Side-chain substitutions in a minibinder against VVD

The target was the Vivid PAS protein VVD from Drepanopeziza brunnea f. sp. 'multigermtubi', and the binder was a 63-residue design with two helices.

Target sequence: MNGYPSENQQRNLQQPFFEMQDAAAAGGQYGGDSNIFSQIKDLYAPSGIDVLNILLAVKCRPNPQIDIGNIDSGVALVLCDADDLDNPIVYCSEPFMSLTGYDSADIIGKNCRFLQHPPGQKCADRDIISTNSAARRKVKHNNLHGMESQTRFVNFRIDGSRFNNILTLIPVHWEGRNYIVGLQADEGRIYR

Starting design: DIDENENDNKIEYVYFVKIQMLERLAKRLERKGKSKKIIKQVKRLIRFYKKALRKRIKERKAQ

Backbone model:
């Protein structure tokens, strides 16, 4: 009974961070520097979702299935809202934008599948379609069972170039809502 | 007894990881040449969580 933190105890662990965020958001922010917190986009989604605490929950999750190393906004990642229609991206890191060439305005609100096609068109390559379809089935299977997945996808950058994306998907529950953290790694750059 | 120590260690570890994440963020912001105000605010968060962690460790050891 007393050996493990309850959901309320976990929130109390995070409460000092929330209190500083709330003060910054209230319009009477620390030192009148409201633009400063809007410029720390590495910590917050455009909707105000606390990405830092979600990534912390992922790193410290009780039953890790896949070794993800250190994660923060310094790695290529996205956060998807699993409770919203079609799991839209609600946050993307700067390294993700650098990897794909897309800006946040192009990324937020979309499902990650948009990367499976060249910009402005659907991929017609039968081998790529087959590879990505098999990868999607594996992800769907693991997602239905609440499991983490790590799967290779063929993705396209905004300039039309392709890369093999080693995509790691970690489901996370935070403050009553389900999210998916998507970590990306360019297979062609891992060994360079 | 053991469970209580493991719970305290888990909470302290969560604080430690959060501090490390913020420290890496501050270093990235410095390398990117972001404003000193932003970096100072991140460093204030780091100091806040370090103080909270030290207080929690002290209270645990006093039991």
């Amino acid at each position: 009974m007393n050996g493990y933190p309850s959901e309320n105890q976990q929130r109390n662990l995070q409460q000092p961070f929330f209190e500083m965020q709330d003060a910054a958001a209230a319009g009477g922010q620390y030192g009148g520097d409201s633009n400063i917190f809007s410029q720390i986009k590495d910590l917050y989604a455009p909707s105000g979702i606390d990405v830092l605490n979600i990534l912390l929950a992922v790193k410290c999750r009780p039953n890790p299935q896949i070794d993800i190393g250190n994660i923060d906004s310094g790695v290529a990642l996205v956060l998807c809202d699993a409770d919203d229609l079609d799991n839209p991206i609600v946050y993307c890191s700067e390294p993700f934008m650098s990897l794909t060439g897309y800006d946040s305005a192009d990324i937020i609100g979309k499902n990650c599948r948009f990367l499976q096609h060249p910009p402005g068109q659907k991929c017609a390559d039968r081998d790529i379609i087959s590879t990505n379809s098999a990868a999607r089935r594996k992800v769907k299977h693991n997602n239905l069972h609440g499991m983490e997945s790590q799967t290779r996808f063929v993705n396209f950058r905004i300039d039309g170039s392709r890369f093999n994306n080693i995509l790691t998907l970690i489901p996370v529950h935070w403050e009553g809502r389900n999210y998916i953290v998507g970590l990306q790694a360019d297979e062609g750059r891992i060994y360079r | 007894d053991i469970d209580e120590n493991e719970n305290d260690n888990k909470i302290e570890y969560v604080y430690f990881v959060k501090i490390q994440m913020l420290e890496r963020l501050a270093k990235r912001l410095e390398r990117k040449g972001k404003s000193k105000k932003i970096i100072k605010q991140v460093k204030r968060l780091i100091r806040f969580y370090k103080k909270a962690l030290r207080k929690r460790i002290k209270e645990r050891k006093a039991q």

Binder helix 1 lay along the target, with I11 against target L13 and with Y13, V14, V17, K18 and M21 covering a patch formed by target L52, L55, L56, K59 and C60. Further along, binder R24 and R28 formed salt bridges with target D72, and binder K32 with target E94. From helix 2, binder I38, Q41 and V42 rested on target I36, Q39 and I40. All structures and changes in binding described here were computed, and none was measured at the bench. Each mutant was made from the running best and compared with it.

Mutant 1. V17L, R28S and K32N were made together. Binder V17 had sat against target L56, K59 and C60, R28 had engaged target D72, S73 and G74, and K32 had paired with target E94. Predicted affinity fell sharply, and the starting design was kept. The mutant could not be placed reliably on the target. Removing two salt bridges while enlarging a packed side chain offered several possible causes, which could not be separated.

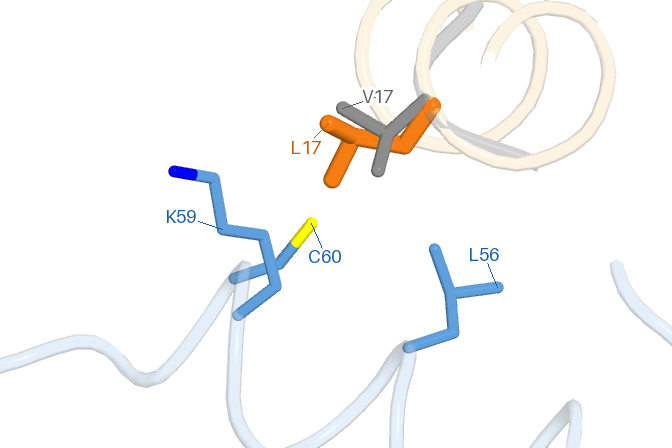
V17L beside target L56, K59 and C60, with the old side chain in gray, the new one in orange and target residues in blue. Here and below, any dashes link polar atoms that lie close in one sampled model; the text counts only contacts that most of the models share.

Mutant 2. I11T, K32H and I46T altered binder residues that had, respectively, touched target L13, paired with target E94 and made no lasting contact. The mutant ranked higher and became the running best. The pose shifted, neither threonine held a steady contact, and H32 only grazed target E94. Binder V14 also left target L56, and binder R28 lost its salt bridge to target D72. These changes were losses, so the contacts did not explain the gain.

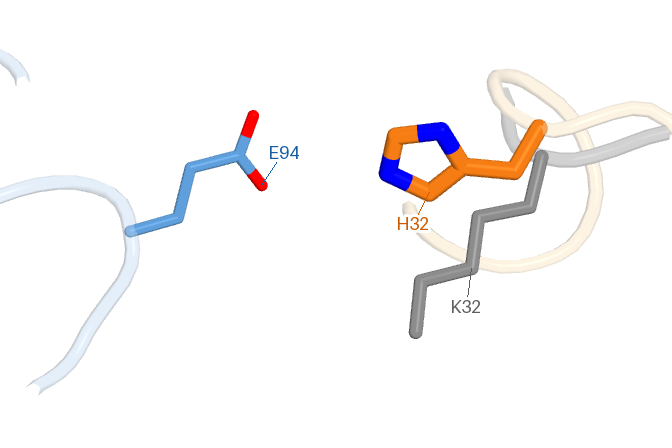
K32H and target E94.

Mutant 3. L22V shortened a helix 1 leucine that had packed against target F17. This single substitution was predicted to be strongly deleterious and was dropped. No dependable binding arrangement emerged. Valine has less reach than leucine and is less at home in a helix, so it may have weakened either the contact with the aromatic ring or the binder's own fold.

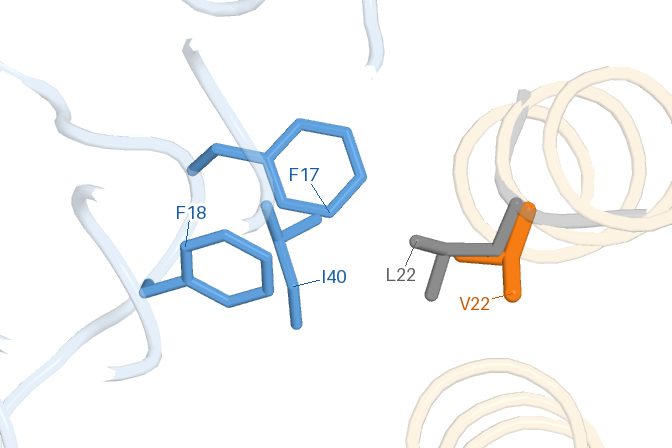
L22V with target F17, F18 and I40.

Mutant 4. K18I, Q20R and R24Y came next. Binder K18 had lain against target F17 and L56 and hydrogen-bonded to the F17 backbone, while binder Q20 and R24 had touched target D72, R24 through a salt bridge. The mutant ranked far lower and was discarded. Its position on the target was uncertain. Isoleucine cannot donate lysine's side-chain hydrogen bond, and tyrosine lacks arginine's charge, so lost polar anchors were a plausible cause.

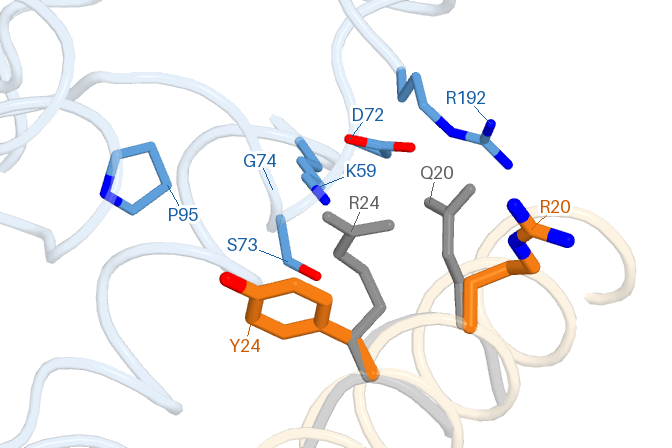
R24Y and Q20R near target K59, D72, S73 and G74.

Mutant 5. K10Y replaced a binder lysine that had only brushed target C60. Predicted affinity rose, and the substitution was carried forward. In a shifted pose, Y10 packed against target C60 and hydrogen-bonded to its backbone. Tyrosine probably suited this edge of the interface because it offers a broad, rigid packing surface and a hydroxyl in one side chain.

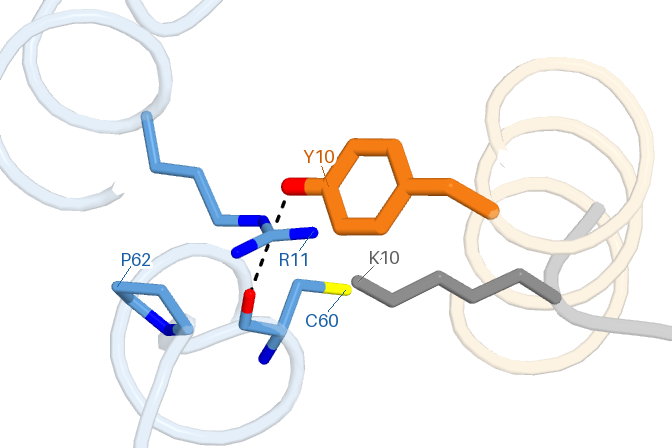
K10Y with target R11, C60 and P62.

Mutant 6. N7Q, H32K and Q41A were combined. Binder N7 had lacked a steady partner, H32 had made glancing contact with target E94, and Q41 had rested on target I36. The set was predicted to be beneficial and became the running best. The restored K32 again formed a salt bridge with target E94, A41 still touched target I36, and Q7 just reached target L13. Binder L45 gained target D22, while binder R44 lost target A26. The recovered charge pair was an appealing explanation, but it was not tested alone.

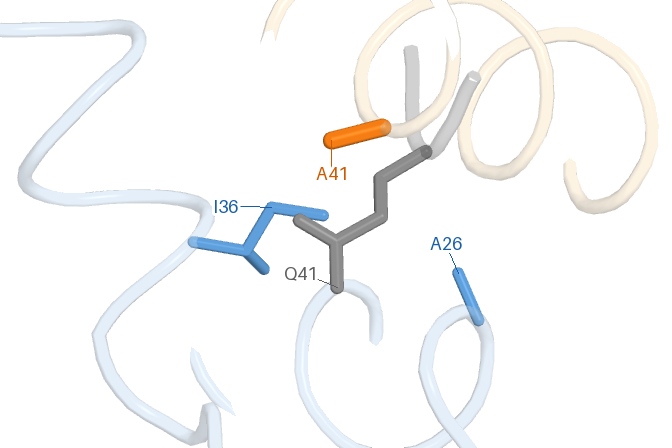
Q41A with target A26 and I36.

Mutant 7. Y13G and F16L changed binder Y13, which had packed on target C60, and binder F16, which had no regular target contact. Predicted affinity dropped steeply, so neither was kept. Neither new residue held on to the target. Binder V14 lost target P16, and binder K18 and M21 exchanged target F18 for F17. Glycine removed a packing surface and tends to loosen helices, which made it the likelier cause, although F16L could have contributed.

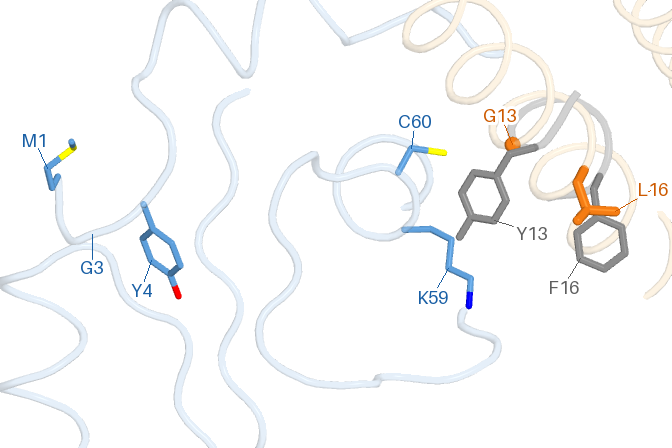
Y13G and F16L with target M1, G3, Y4, K59 and C60.

Mutant 8. E6R and V17I affected binder E6, which had no stable partner, and binder V17, which had nestled against target L56, K59 and C60. The pair ranked much lower and was set aside. R6 touched target Q9, I17 kept all of valine's partners, and binder L45 lost target A26. Such modest changes did not account for the fall. As in mutant 1, a larger residue at position 17 may have crowded a snug site, but it was never the only substitution.

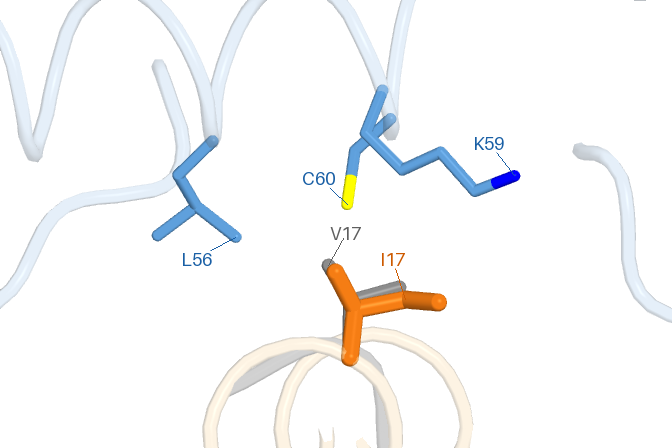
V17I against target L56, K59 and C60.

Mutant 9. R28N was paired with A41F. In the running best, binder R28 had formed a salt bridge with target D72, hydrogen-bonded to S73 and packed on S73 and G74, while binder A41 had touched target I36. A large fall in predicted affinity followed, and the mutant was rejected. N28 hardly reached that loop. F41 spread across target A23, G27, Y30, I36 and I40, and binder I38 lost target L43. The extra packing either failed to repay the lost charge pair or itself crowded the interface.

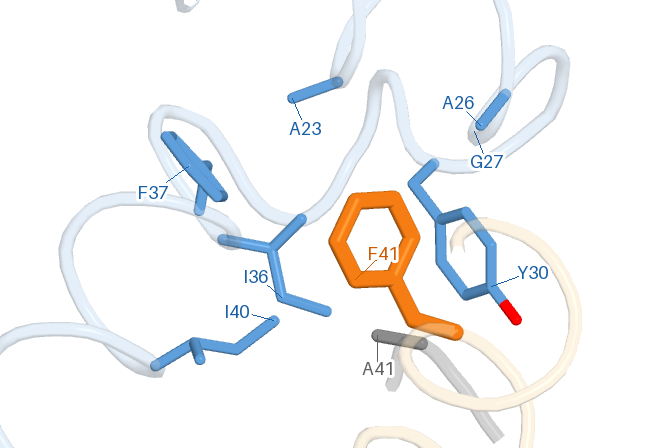
A41F among target A23, G27, Y30, I36 and I40.

Mutant 10. Y13R, V14K and K32I were introduced. Binder Y13 had touched target C60, V14 had touched target P16 and C60, and K32 had paired with target E94. The combination was predicted to be highly deleterious and went no further. It gave no trustworthy pose. Two charges had been placed against a largely nonpolar patch and another removed from an acidic partner, and any of these mismatches could have mattered.

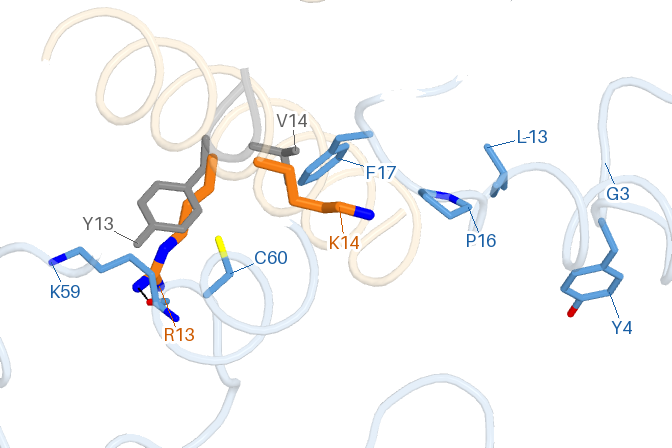
V14K and Y13R near target P16, F17, K59 and C60.

Mutant 11. K32R, L45V and F48M altered the binder's salt bridge to target E94 and two helix 2 residues, L45 on target D22 and A26, and F48 on target D22, A25 and A26. The mutant ranked lower, leaving the running best unchanged. R32 kept the salt bridge and M48 kept phenylalanine's partners, but the pose shifted and V45 met target F37 instead. Helix 1 lost target P16 and F18 and gained F17. The shorter, more branched valine may have reseated helix 2, though no substitution was isolated.

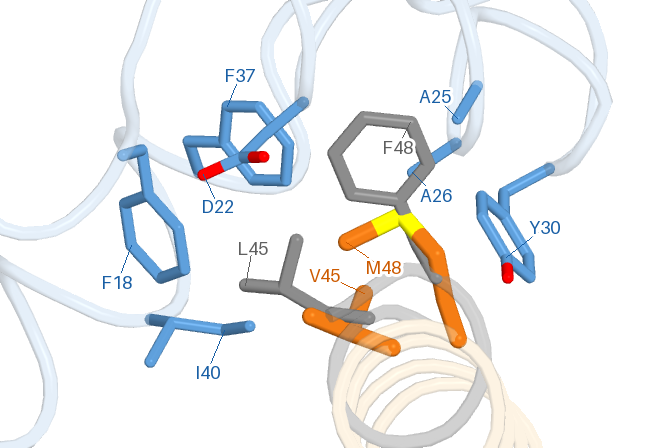
L45V and F48M with target D22, A25, A26 and F37.

Mutant 12. R28K and Y49M were tried together. Binder R28 had held the target's D72 to G74 loop, and binder Y49 had packed on target F18 and D22 and hydrogen-bonded to D22. Predicted affinity fell a long way, and both were dropped. In an altered pose, K28 paired with target E94 and M49 lay on target F17 and M20. Binder I2 gained target G3, Y4 and P5, but binder Y10, Y13 and V14 each lost an interaction. Together with the serine and asparagine mutants, this suggested that the loop favored arginine's reach and multiple hydrogen-bond donors, although position 28 never changed alone.

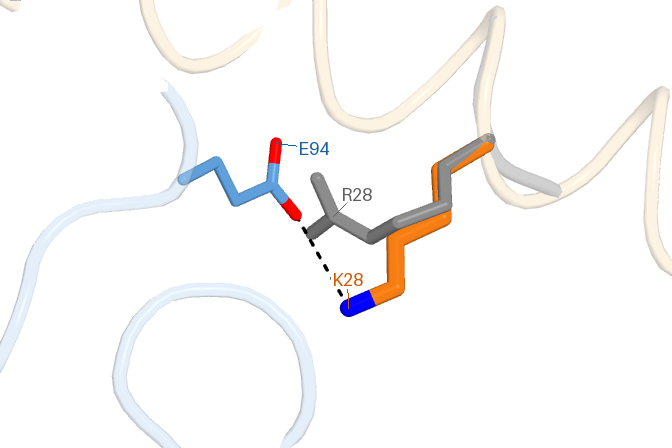
R28K and target E94.

Mutant 13. Y10R, Y13V and I38V replaced binder residues that had, respectively, hydrogen-bonded to the target C60 backbone, packed on C60, and touched target Q39 and L43. This mutant ranked far below the running best and was not retained. The model could not settle on a pose. Losing both aromatic rings near target C60 was a plausible cause, consistent with mutant 5 and the earlier replacements of Y13.

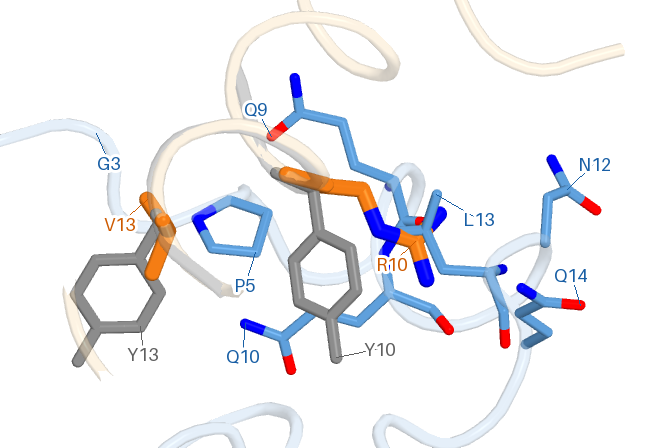
Y10R and Y13V near target Q9, N12 and L13.

Mutant 14. Y49F removed only the hydroxyl from the binder tyrosine that had touched target F18 and hydrogen-bonded to target D22. It was predicted to be severely deleterious, and tyrosine stayed. F49 kept target F18 but lost D22. Binder F48 also lost target D22, binder L45 lost A26, and binder M21 lost F18. The hydroxyl, which methionine had also lacked, probably held this target helix in register in that pose.

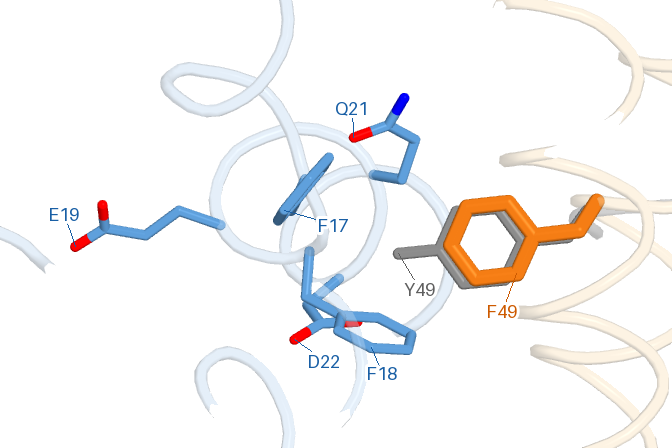
Y49F with target F18 and D22.

Mutant 15. Y15F and F48I changed binder Y15, which had no consistent target contact, and binder F48, which had lain on target D22, A25 and A26. Predicted affinity rose, making this the running best. The pose shifted, with F15 against target E19 and M20, and I48 against target A23, G27 and F37. Binder Q7 hydrogen-bonded to the target N12 backbone, binder Y10 moved its hydrogen bond from target C60 to L13, and binder K18 lost its bond to target F17. The two nonpolar side chains may have allowed the target's N-terminal helix to fit better, but their contributions could not be separated.

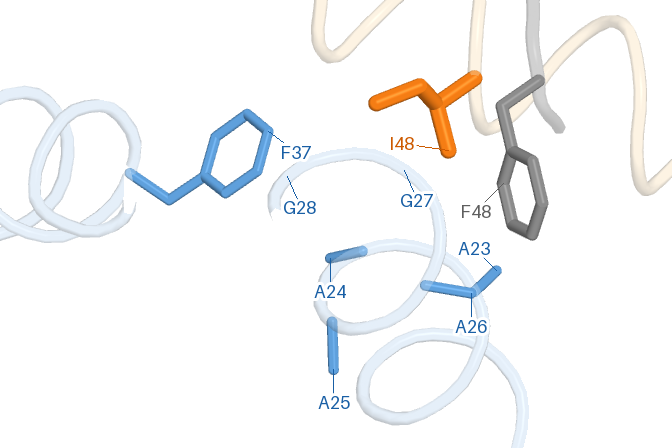
F48I with target A23, G27 and F37.

Mutant 16. E6Q removed the charge from a binder residue with no lasting target contact. It was predicted to be neutral and was not adopted. Q6 likewise stayed clear of the target, and binder L25 picked up target Y44. The negative charge at position 6 appeared dispensable in this design.

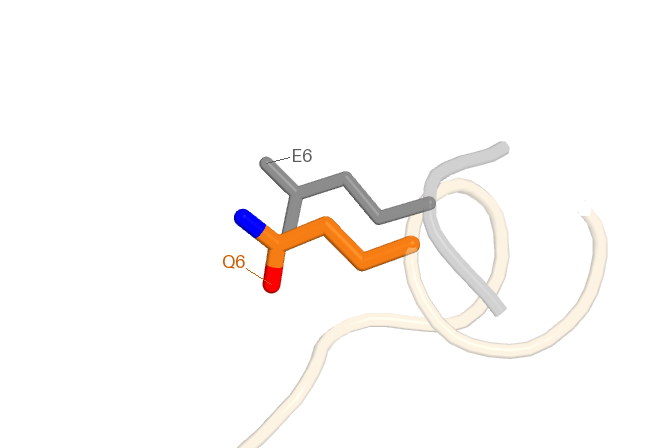
E6Q, with no target residue close enough to be drawn.

The best design overall was mutant 15, which ranked far higher than the start and had a confidently predicted interface. It carried N7Q, K10Y, I11T, Y15F, Q41A, I46T and F48I, with position 32 returned to lysine.

Final design: DIDENEQDNYTEYVFFVKIQMLERLAKRLERKGKSKKIIKAVKRLTRIYKKALRKRIKERKAQ

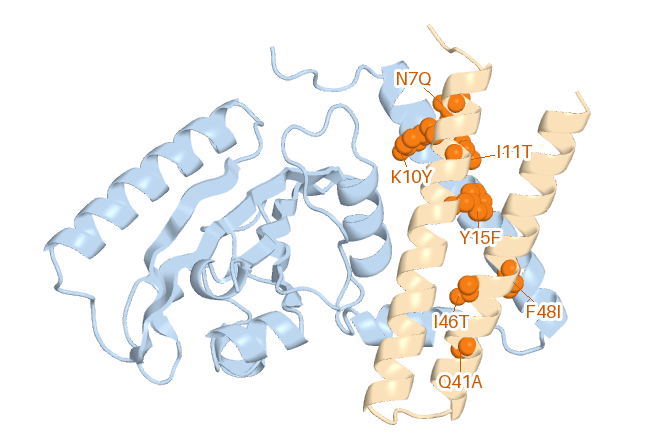
The final complex, with the target in pale blue, the binder in pale orange and side chains that differ from the start as orange spheres.

The predictions favored a nonpolar helix 1 face with polar anchors at both ends. Binder Y13, V14, V17 and M21 covered the target patch around L52, L55, L56 and C60, with K18 packing alongside and hydrogen-bonding to target N53. At one end, binder Q7, Y10 and T11 hydrogen-bonded to target N12, L13 and Q15, and tyrosine at position 10 was the only gain traced to a single substitution. At the other, they favored arginines at binder 24 and 28 for target D72 and a positive residue at 32 for target E94.

On helix 2, the favored design set nonpolar I38, A41, V42, L45 and I48 against the target surface around A23, A24, I36, F37 and I40, with binder R56 paired to target E19. Single substitutions supported leucine over valine at binder 22 and tyrosine over phenylalanine at 49, although both tests preceded the final pose, in which Y49 lay on target M20 and A24. On the weaker evidence of combined substitutions, the predictions argued against enlarging binder V17, putting charges at 13 and 14, removing the ring at 13 or replacing R28, even with lysine.